Swapping residues in an antibody against indole-3-glycerol phosphate synthase

A patch of loops, bordered by helices and by the start of the protein chain, formed the surface to be covered on indole-3-glycerol phosphate synthase (trpC) from Aeropyrum pernix. The binder was an antibody Fv, made of heavy-chain and light-chain variable domains. Every structure and binding outcome here was predicted by computer, and none was measured.

Target sequence: MRDSFLQKAIASAKDRTSLLEEIAGNCSPKPGRPSLSSSIREWVYRVGGAVIAEYKRCSPSAGAISTLDPVSYVQATRDASAAYSVLTEPNWFCGSIELIPYFARYKPVLAKDFIVSETQIRIAACMGASAALLIMEALTPRELQELAAAASRYGVEVLVETPDASHAVEASRLAPGSIIGVNSRDLKTLRVDYEAMLREVSKAREQLPGEVILVAESGIDSPDKALKAFKAGAQAILVGTAFMKNPQLREKILAELLQIP

Starting design: VH: EVQLVQSGAEVKKPGESLKISCKGSGYSFTSYWIEWVRQMPGKGLEWMGEIDPSDSYTKYEKNFKGQVTISADKSISTAYLQWSSLKASDTAMYYCARGPYWDLSPKYAFDIWGQGTLVTVSS VL: EIVLTQSPGTLSLSPGERATLSCRSSQSLVHDDSNTYLHWYQQKPGQAPRLLIYEVSNRDSGIPDRFSGSGSGTDFTLTISRLEPEDFAVYYCMQGTHYPLTFGGGTKVEIK

Predicted structure:
Amino acid sequence: MRDSFLQKAIASAKDRTSLLEEIAGNCSPKPGRPSLSSSIREWVYRVGGAVIAEYKRCSPSAGAISTLDPVSYVQATRDASAAYSVLTEPNWFCGSIELIPYFARYKPVLAKDFIVSETQIRIAACMGASAALLIMEALTPRELQELAAAASRYGVEVLVETPDASHAVEASRLAPGSIIGVNSRDLKTLRVDYEAMLREVSKAREQLPGEVILVAESGIDSPDKALKAFKAGAQAILVGTAFMKNPQLREKILAELLQIP
Amino acid sequence: EVQLVQSGAEVKKPGESLKISCKGSGYSFTSYWIEWVRQMPGKGLEWMGEIDPSDSYTKYEKNFKGQVTISADKSISTAYLQWSSLKASDTAMYYCARGPYWDLSPKYAFDIWGQGTLVTVSS
Amino acid sequence: EIVLTQSPGTLSLSPGERATLSCRSSQSLVHDDSNTYLHWYQQKPGQAPRLLIYEVSNRDSGIPDRFSGSGSGTDFTLTISRLEPEDFAVYYCMQGTHYPLTFGGGTKVEIK
């Protein structure tokens, strides 16, 4: 029997959800969670682009990426970050739902996991998350719609991760009001296709209404790549490993954004 | 023994079709990607594309997309490279290679190679 | 597209000598998972390529100790500590971090 990494991650998420339902009970979303979309729009207005800093200790292909603790990461990144993306997936990314409160006191938090049930969304909000990731390739259209509706009921915004412009347009139709991500990383091979991502961001920007927030994900490891993603039409970039290895990179990106006339 | 055995050399004329094969043995064929690599006479190696034999998911290098078709028949552990209309510029050695294991092992190298199929296209 | 530039194009040496082959990438090959997917292959005349080194410095199974790889980011080196007669071949670097996958132009190691 053979399953892709995505299929294994989905199966694991279903198993984890069953345990979470038994343990978490009927917790309520925390009041006063800041808006991810509002923070992104504020940074775009002020400096022309927003940075989402991702806390990721491990990855499926590399194992351990960094031993940097959450407090040290926040201290290094918060002044120039619009938001945090926090991995909560424990098996391949070394994440935990319990990490969310550390970040949420400073910035809006995107809970990043393989979300397959509304229980995961509710519990992320209980911990203080402002938004939740939905992976379009992991969900049927009906499942995407149902999870986005559930997120709305819990006051949780949605970032829908998509592989290309046509899926980005479809995701915006299926989940109106969501933030749309375009990922440079092929979910099956894990190889990066940064130039394809730029082309697809540009195509998506042309086809989506201006008010739709577009996020470029993965493969952004330099100020030049960040600026090209913004120029292609992304309002935000999501940067993980590069920030875990070099937190000062975000300051360089910000400095270059401020110098654009 | 783990091996990839390719079909024999081909001599063709421009405009003819061709389908060459790469048969895997000694391992779980559907557990690894299959890569295709071209080597033009006297030149280096060029990646053409890849296929996951379990579900036929493919990726192509941009200049080969639409020029060749990569396919697989997992029931007989065989991958294929196919042209609908050959050109003289298709004259080259074509290799298949075993790519990454399906569970995203970090080793993105090509660890087993076929012996190559020489394709000669002359008018 | 990532260009891998190998130097020298030809390296003429005698058996027993040390060979040093360079591969330089037009962009960083560090993947967002922290790994560097730079690999080395050997191709003898009339034969298919053979994997020597994967992920910069790891010898594939059955590859002799005289082969070693090093480097980081954009600059990589294959070293053969003492050339044996069977080592005279063309050597290619390849990167697997970015689509499309690309090979260097090759370094021919030949008998002086």
């Amino acid at each position: 029997m053979r399953d892709s990494f995505l299929q294994k991650a989905i199966a694991s998420a279903k198993d984890r959800t069953s345990l979470l339902e038994e343990i978490a009970g009927n917790c309520s979303p925390k009041p006063g969670r800041p808006s991810l979309s509002s923070s992104i729009r504020e940074w775009v207005y002020r400096v022309g682009g927003a940075v989402i800093a991702e806390y990721k200790r491990c990855s499926p292909s590399a194992g351990a990426i960094s031993t940097l603790d959450p407090v040290s990461y926040v201290q290094a990144t918060r002044d120039a970050s619009a938001a945090y993306s926090v991995l909560t997936e424990p098996n391949w990314f070394c994440g935990s739902i319990e990490l969310i409160p550390y970040f949420a006191r400073y910035k809006p938090v995107l809970a990043k996991d393989f979300i397959v049930s509304e229980t995961q969304i509710r519990i992320a909000a209980c911990m203080g998350a402002s938004a939740a990731l939905l992976i379009m390739e992991a969900l049927t259209p009906r499942e995407l719609q149902e999870l986005a509706a559930a997120a709305s009921r819990y006051g949780v915004e949605v970032l829908v991760e998509t592989p290309d412009a046509s899926h980005a347009v479809e995701a915006s139709r299926l989940a109106p009001g969501s933030i749309i991500g375009v990922n440079s990383r092929d979910l099956k091979t894990l190889r990066v296709d940064y130039e394809a991502m730029l082309r697809e961001v540009s195509k998506a920007r042309e086809q989506l209404p201006g008010e739709v927030i577009l996020v470029a994900e993965s493969g952004i490891d330099s100020p030049d790549k960040a600026l090209k993603a913004f120029k292609a039409g992304a309002q935000a970039i999501l940067v993980g490993t590069a920030f875990m290895k070099n937190p000062q990179l975000r300051e360089k990106i910000l400095a270059e954004l401020l110098q654009i006339p | 023994e783990v091996q990839l055995v390719q079909s024999g050399a081909e001599v063709k004329k421009p405009g003819e079709s061709l389908k060459i094969s790469c048969k895997g043995s000694g391992y779980s064929f559907t557990s690894y990607w299959i890569e295709w690599v071209r080597q033009m006479p006297g030149k280096g190696l060029e990646w053409m594309g890849e296929i996951d034999p379990s579900d036929s998911y493919t990726k192509y290098e941009k200049n080969f997309k639409g020029q060749v078709t990569i396919s697989a028949d997992k029931s007989i552990s065989t991958a294929y490279l196919q042209w609908s209309s050959l050109k003289a510029s298709d004259t080259a050695m074509y290799y298949c290679a075993r790519g990454p294991y399906w569970d995203l092992s970090p080793k993105y190298a090509f660890d087993i190679w076929g012996q190559g199929t020489l394709v000669t296209v002359s008018s | 597209e990532i260009v891998l530039t190998q130097s020298p194009g030809t390296l003429s040496l005698s058996p027993g000598e040390r060979a040093t082959l360079s591969c330089r990438s037009s962009q960083s090959l560090v993947h967002d998972d922290s790994n560097t997917y730079l690999h080395w292959y050997q191709q003898k005349p009339g034969q298919a390529p053979r994997l020597l080194i994967y992920e910069v410095s790891n010898r594939d199974s059955g590859i002799p100790d005289r082969f070693s790889g090093s480097g980081s980011g954009t600059d990589f080196t294959l070293t053969i500590s003492r050339l044996e007669p069977e080592d005279f071949a063309v050597y290619y670097c390849m990167q697997g971090t970015h689509y499309p996958l690309t090979f260097g132009g090759g370094t021919k190691v030949e008998i002086k």

Residues were numbered sequentially along each chain, without an antibody numbering scheme. In each trial, a script made one or more swaps in the incumbent, the best design so far.

Trial 1 swapped H to F at light-chain position 31, in CDR-L1, and T to Y at light-chain position 97, in CDR-L3. Neither old residue had contacts to report, because the starting design could not be placed reliably on the target. The calculation strongly favored the pair, and this design became the incumbent. Light-chain F31 lay against target V192, S218 and G219. Light-chain Y97 hydrogen-bonded to target R185 and the backbone of L190, rested on R191 and V192, and paired backbone to backbone with V192. The rings may have helped seat the antibody on these loops, though their shares could not be separated here.

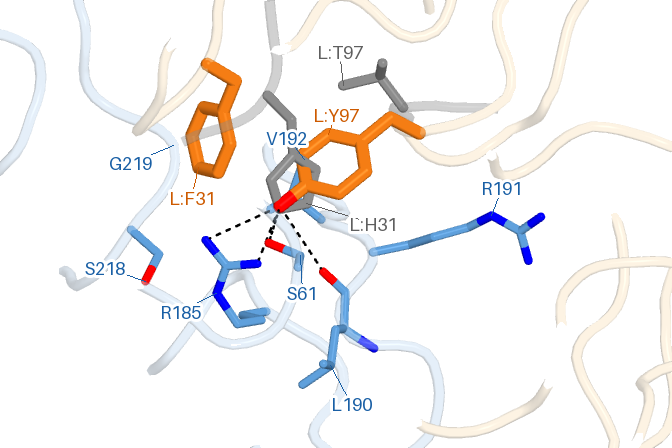
Light-chain H to F at position 31 and T to Y at position 97 are shown with old side chains gray, new ones orange, and target residues including R185, R191, V192 and S218 blue. Here and below, any dashes link polar atoms that lie close in one sampled model; a bond that most other predictions lack is treated as absent in the text.

Trial 2 swapped D to Y at heavy-chain position 103, D to V at light-chain position 32 and N to W at light-chain position 35. Heavy-chain D103 had grazed target K8, and light-chain N35 had grazed S61 and A62. Light-chain D32 had formed salt bridges with target K56 and R185 and hydrogen bonds with T241. The variant scored far below the incumbent and was dropped. It no longer had a dependable pose. Removing an acid from between basic target residues was a plausible cause, but either bulky new ring could also have interfered.

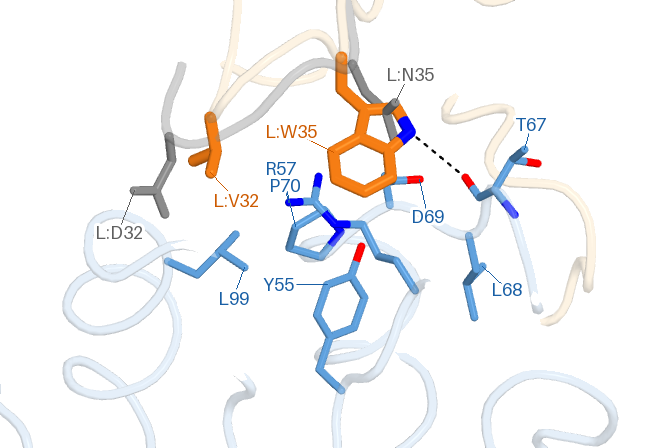
Light-chain N to W at position 35 and D to V at position 32 are shown near target Y55, R57 and L68, with the old binder laid onto the new pose.

Trial 3 combined S to D at heavy-chain position 54, P to T at heavy-chain position 100 and E to K at light-chain position 55. The serine had brushed target R2, the proline had brushed R191, and the glutamate had no lasting contact. Predicted affinity increased, and all three swaps were kept. Heavy-chain D54 lightly touched target M1 and R2, while the other new residues made no steady contact. Heavy-chain D52 gained a salt bridge with target K188, although light-chain D32 lost its bridge to K56. This mixed picture pointed to no single cause.

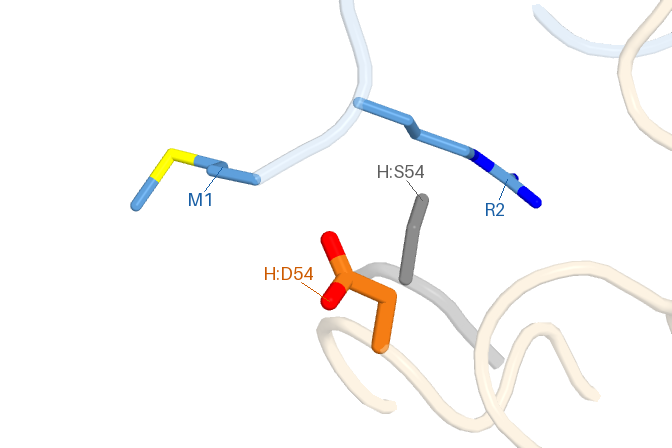
Heavy-chain S to D at position 54 is shown with target M1 and R2.

Trial 4 swapped L to S at heavy-chain position 104, in CDR-H3, where the leucine had packed against target F5 and W92. The swap was predicted to stabilize the complex and was carried forward. The serine made no consistent contact, but heavy-chain W102 now lay on target F5. The smaller residue perhaps let the loop bring its tryptophan onto this hydrophobic spot, a reminder that a contact can be worth giving up.

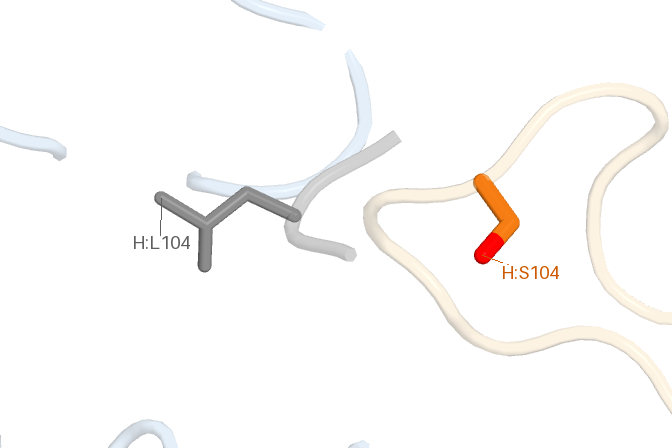
Heavy-chain L to S at position 104 is shown with the old binder laid onto the new pose.

Trial 5 swapped F back to H at light-chain position 31, where the phenylalanine by now only skimmed target T241 and K245. The calculation rated the two designs about equally, so the incumbent stayed. The histidine made glancing contact with target S61 and R185. Phenylalanine thus seemed dispensable in this background, hinting that light-chain Y97 had mattered more in trial 1.

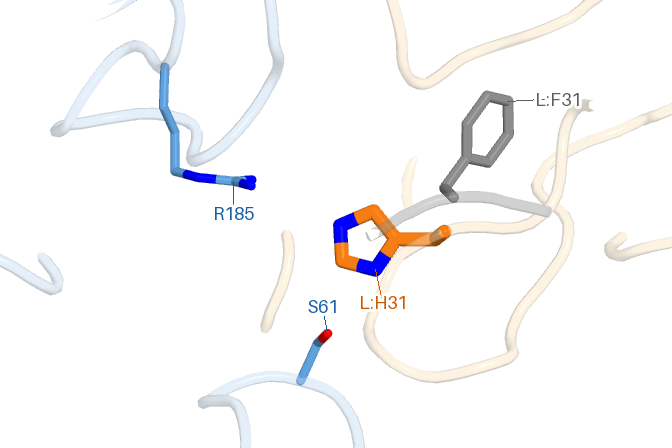
Light-chain F to H at position 31 is shown with target S61 and R185.

Trial 6 paired S to D at heavy-chain position 31 with D to E at light-chain position 33. The serine had just reached target R2, while the aspartate had hydrogen-bonded to S61 and rested on A62. The pair was disfavored by the calculation and set aside. Heavy-chain D31 made a backbone hydrogen bond to target R2. Light-chain E33 formed a salt bridge with target R185 and hydrogen bonds with S59, S61, A62 and K245. These attractive-looking contacts did not explain the decline.

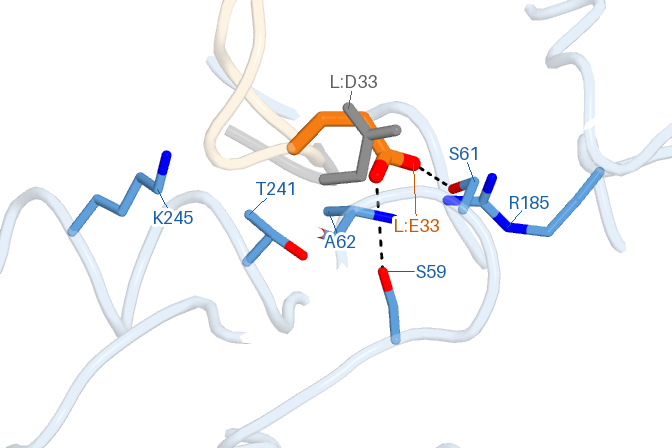
Light-chain D to E at position 33 is shown with target S59, S61, A62, R185, T241 and K245.

Trial 7 swapped S to E at light-chain position 28, which had no steady contact with the target. Predicted affinity was essentially unchanged, and the serine remained. The glutamate found no partner either, so its charge probably sat too far away to matter.

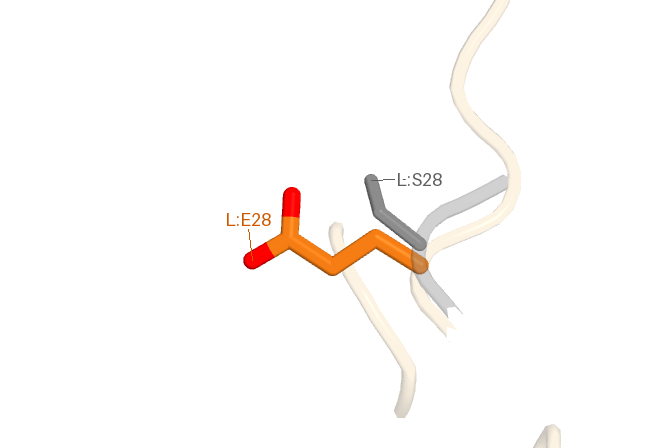
Light-chain S to E at position 28 is shown, with no target residue near enough to draw.

Trial 8 swapped S to E at heavy-chain position 31, the CDR-H1 serine that grazed target R2. The variant scored about level with the incumbent and was not adopted. The glutamate lay against target R2 and hydrogen-bonded to its backbone. Contacts so close to a chain end, which is often mobile, may have been worth little.

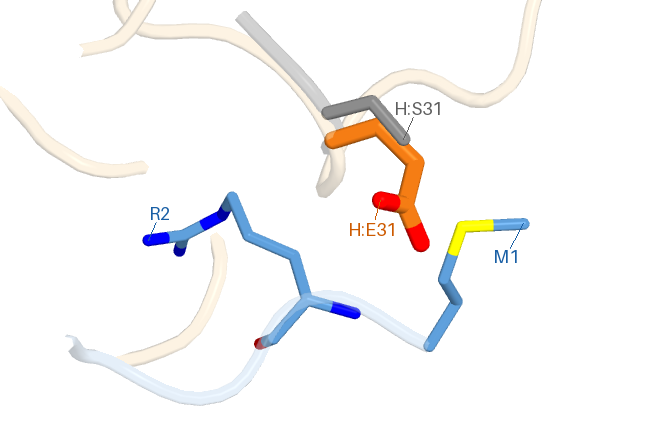
Heavy-chain S to E at position 31 is shown with target M1 and R2.

Trial 9 swapped K to E at heavy-chain position 107, in CDR-H3, where the lysine had brushed target S61. The calculation favored this charge reversal, and it entered the incumbent. The glutamate had no lasting contact, though heavy-chain D52 gained packing against target K188. Since the target presented K56, R185, K188 and R191 at this site, better long-range charge matching was a likely reason.

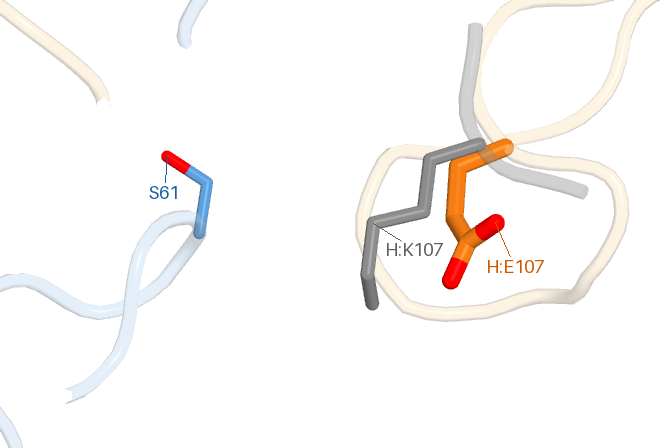
Heavy-chain K to E at position 107 is shown with target S61.

Trial 10 swapped D to E at light-chain position 33 alone. The aspartate had hydrogen-bonded to target S61 and packed against S61 and A62. Predicted affinity decreased, and the incumbent stood. The glutamate merely grazed target K245, and light-chain D32 lost its salt bridge with R185. As the charge was unchanged, the longer side chain may have fitted poorly in the loop as it was then built.

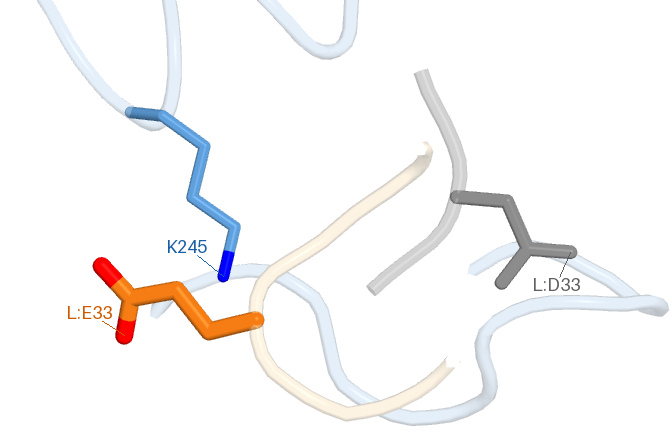
Light-chain D to E at position 33 is shown with target K245, with the old binder laid onto the new pose.

Trial 11 swapped W to V at heavy-chain position 102 and F to Y at light-chain position 31. The tryptophan had nestled against target F5, P60, S61 and L190, while the phenylalanine had skimmed D221, T241 and K245. The pair was predicted to destabilize the complex greatly and was discarded. The valine held no steady contact, and the tyrosine made a backbone hydrogen bond to target K245. Valine was probably too small to span the surface the tryptophan had covered, although the tyrosine may have shared the blame.

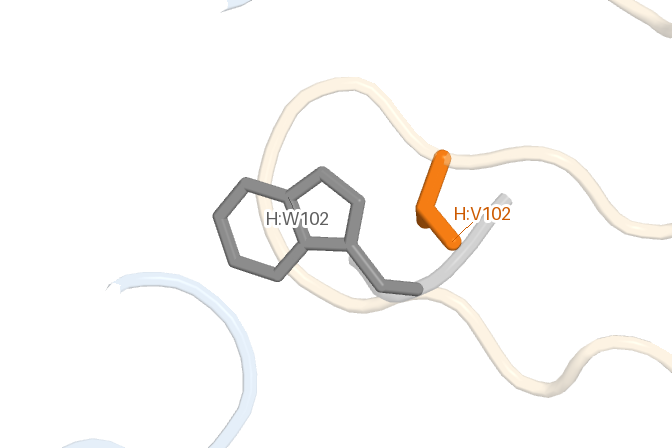
Heavy-chain W to V at position 102 is shown with the old binder laid onto the new pose.

Trial 12 made three light-chain swaps in CDR-L1: L to F at position 29, D to E at position 33 and S to G at position 34. The leucine had no regular contact, the aspartate still engaged target S61 and A62, and the serine had brushed A62, I65 and K245. This design scored above the incumbent and replaced it. Light-chain E33 formed salt bridges with target K56 and R185 and hydrogen bonds with S59 and T241, while light-chain D32 gave up R185 and sat near the like-charged target D221. Light-chain F29 and G34 touched little or nothing, but their neighbor F31 settled onto target A242 and K245. The flexible glycine or the larger residue at position 29 may have reshaped the loop to accommodate a glutamate that had appeared in two disfavored designs.

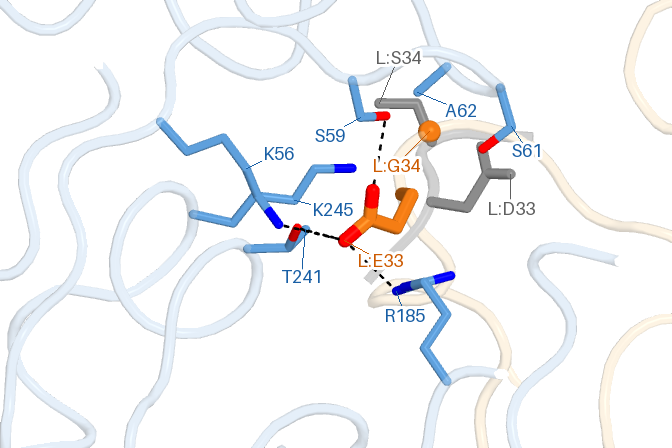
Light-chain D to E at position 33 and S to G at position 34 are shown with target residues including K56, S59, R185 and T241.

Trial 13 swapped K to Y at heavy-chain position 59, Y to H at heavy-chain position 108 and F to Y at light-chain position 31. The lysine had formed a salt bridge with target D186. Heavy-chain Y108 had hydrogen-bonded to the backbone of target T189 and leaned on R191, and the phenylalanine had packed against D221, A242 and K245. Predicted affinity decreased sharply, and none of the swaps was kept. Heavy-chain Y59 and H108 hydrogen-bonded to target D193 and R191 respectively, while light-chain Y31 made only loose contact. The new bonds probably failed to repay the lost bonds and packing, but no swap was tested alone.

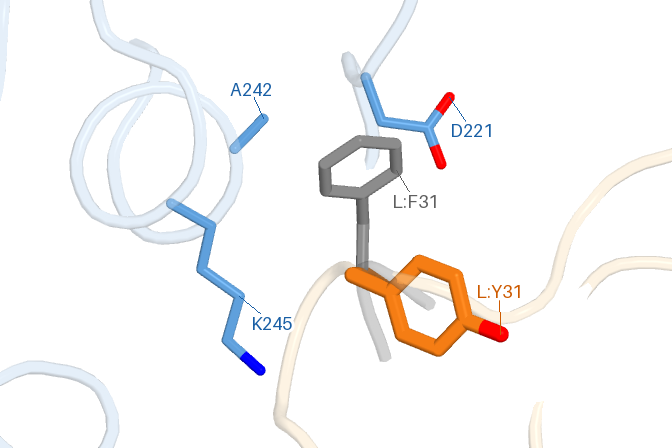
Light-chain F to Y at position 31 is shown with target D221, A242 and K245.

Trial 14 combined heavy-chain swaps of S to D at positions 31 and 56 with light-chain swaps of V to E at position 30, N to Y at position 35 and D to F at position 60. Heavy-chain S31 had grazed target R2, the backbone of light-chain V30 had hydrogen-bonded to target K245, and light-chain N35 had bonded to the backbone of target S61. The other two had no steady contact. The set was favored by the calculation and became the incumbent. Heavy-chain D31 gained a backbone hydrogen bond to target R2, light-chain E30 kept the bond to K245, and light-chain D32 added its own. The remaining new residues, including light-chain Y35, had no lasting contact. Extra negative charge may have suited the basic surface, though no swap could be credited individually.

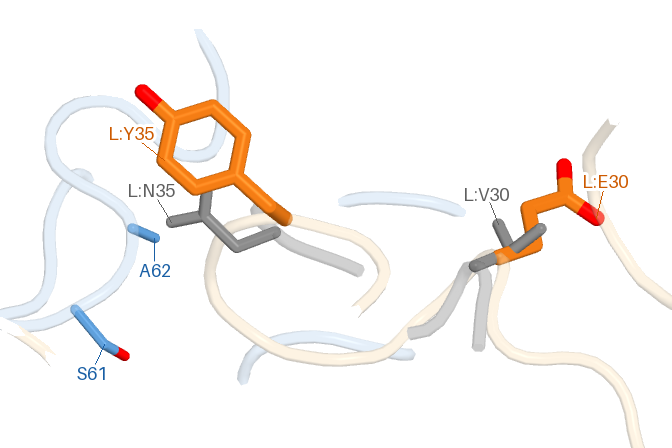
Light-chain N to Y at position 35 and V to E at position 30 are shown with target S61 and A62.

The design from trial 14 was the best overall, with a confidently modelled interface and a predicted affinity far above that of the start.

Final design: VH: EVQLVQSGAEVKKPGESLKISCKGSGYSFTDYWIEWVRQMPGKGLEWMGEIDPDDDYTKYEKNFKGQVTISADKSISTAYLQWSSLKASDTAMYYCARGTYWDSSPEYAFDIWGQGTLVTVSS VL: EIVLTQSPGTLSLSPGERATLSCRSSQSFEFDEGYTYLHWYQQKPGQAPRLLIYKVSNRFSGIPDRFSGSGSGTDFTLTISRLEPEDFAVYYCMQGYHYPLTFGGGTKVEIK

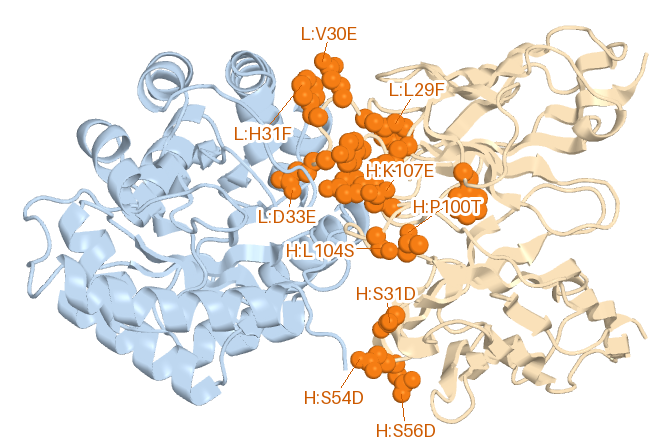
The whole final complex is shown with the target pale blue, the binder pale orange and the side chains that differ from the start as orange spheres.

Taken together, the predictions favored aromatic side chains against the target's loops and acids facing its basic residues. Tyrosines at light-chain positions 97 and 99 and heavy-chain positions 57 and 108 lined the target stretch from R185 to D193, and the large ring of heavy-chain W102 covered target F5, P60, S61 and L190. Heavy-chain E50 paired with target R191, heavy-chain D52 and D55 with target K188, and heavy-chain K59 with target D186. Several of these positions were never varied, so their importance rested on modelled contacts alone. Target K56 and R185 were met by a CDR-L1 acid, first light-chain D32 and later E33. In CDR-H3, single swaps supported a small serine at heavy-chain position 104 and glutamate over lysine at position 107.

The predictions went against combinations that removed light-chain D32, shrank heavy-chain W102, or replaced heavy-chain K59 and Y108. The latter two also carried tyrosine at light-chain position 31, making phenylalanine the safer choice there. Lengthening the acid at light-chain position 33 was favored only alongside other changes in its loop, and lone acids added at the rim brought no predicted gain.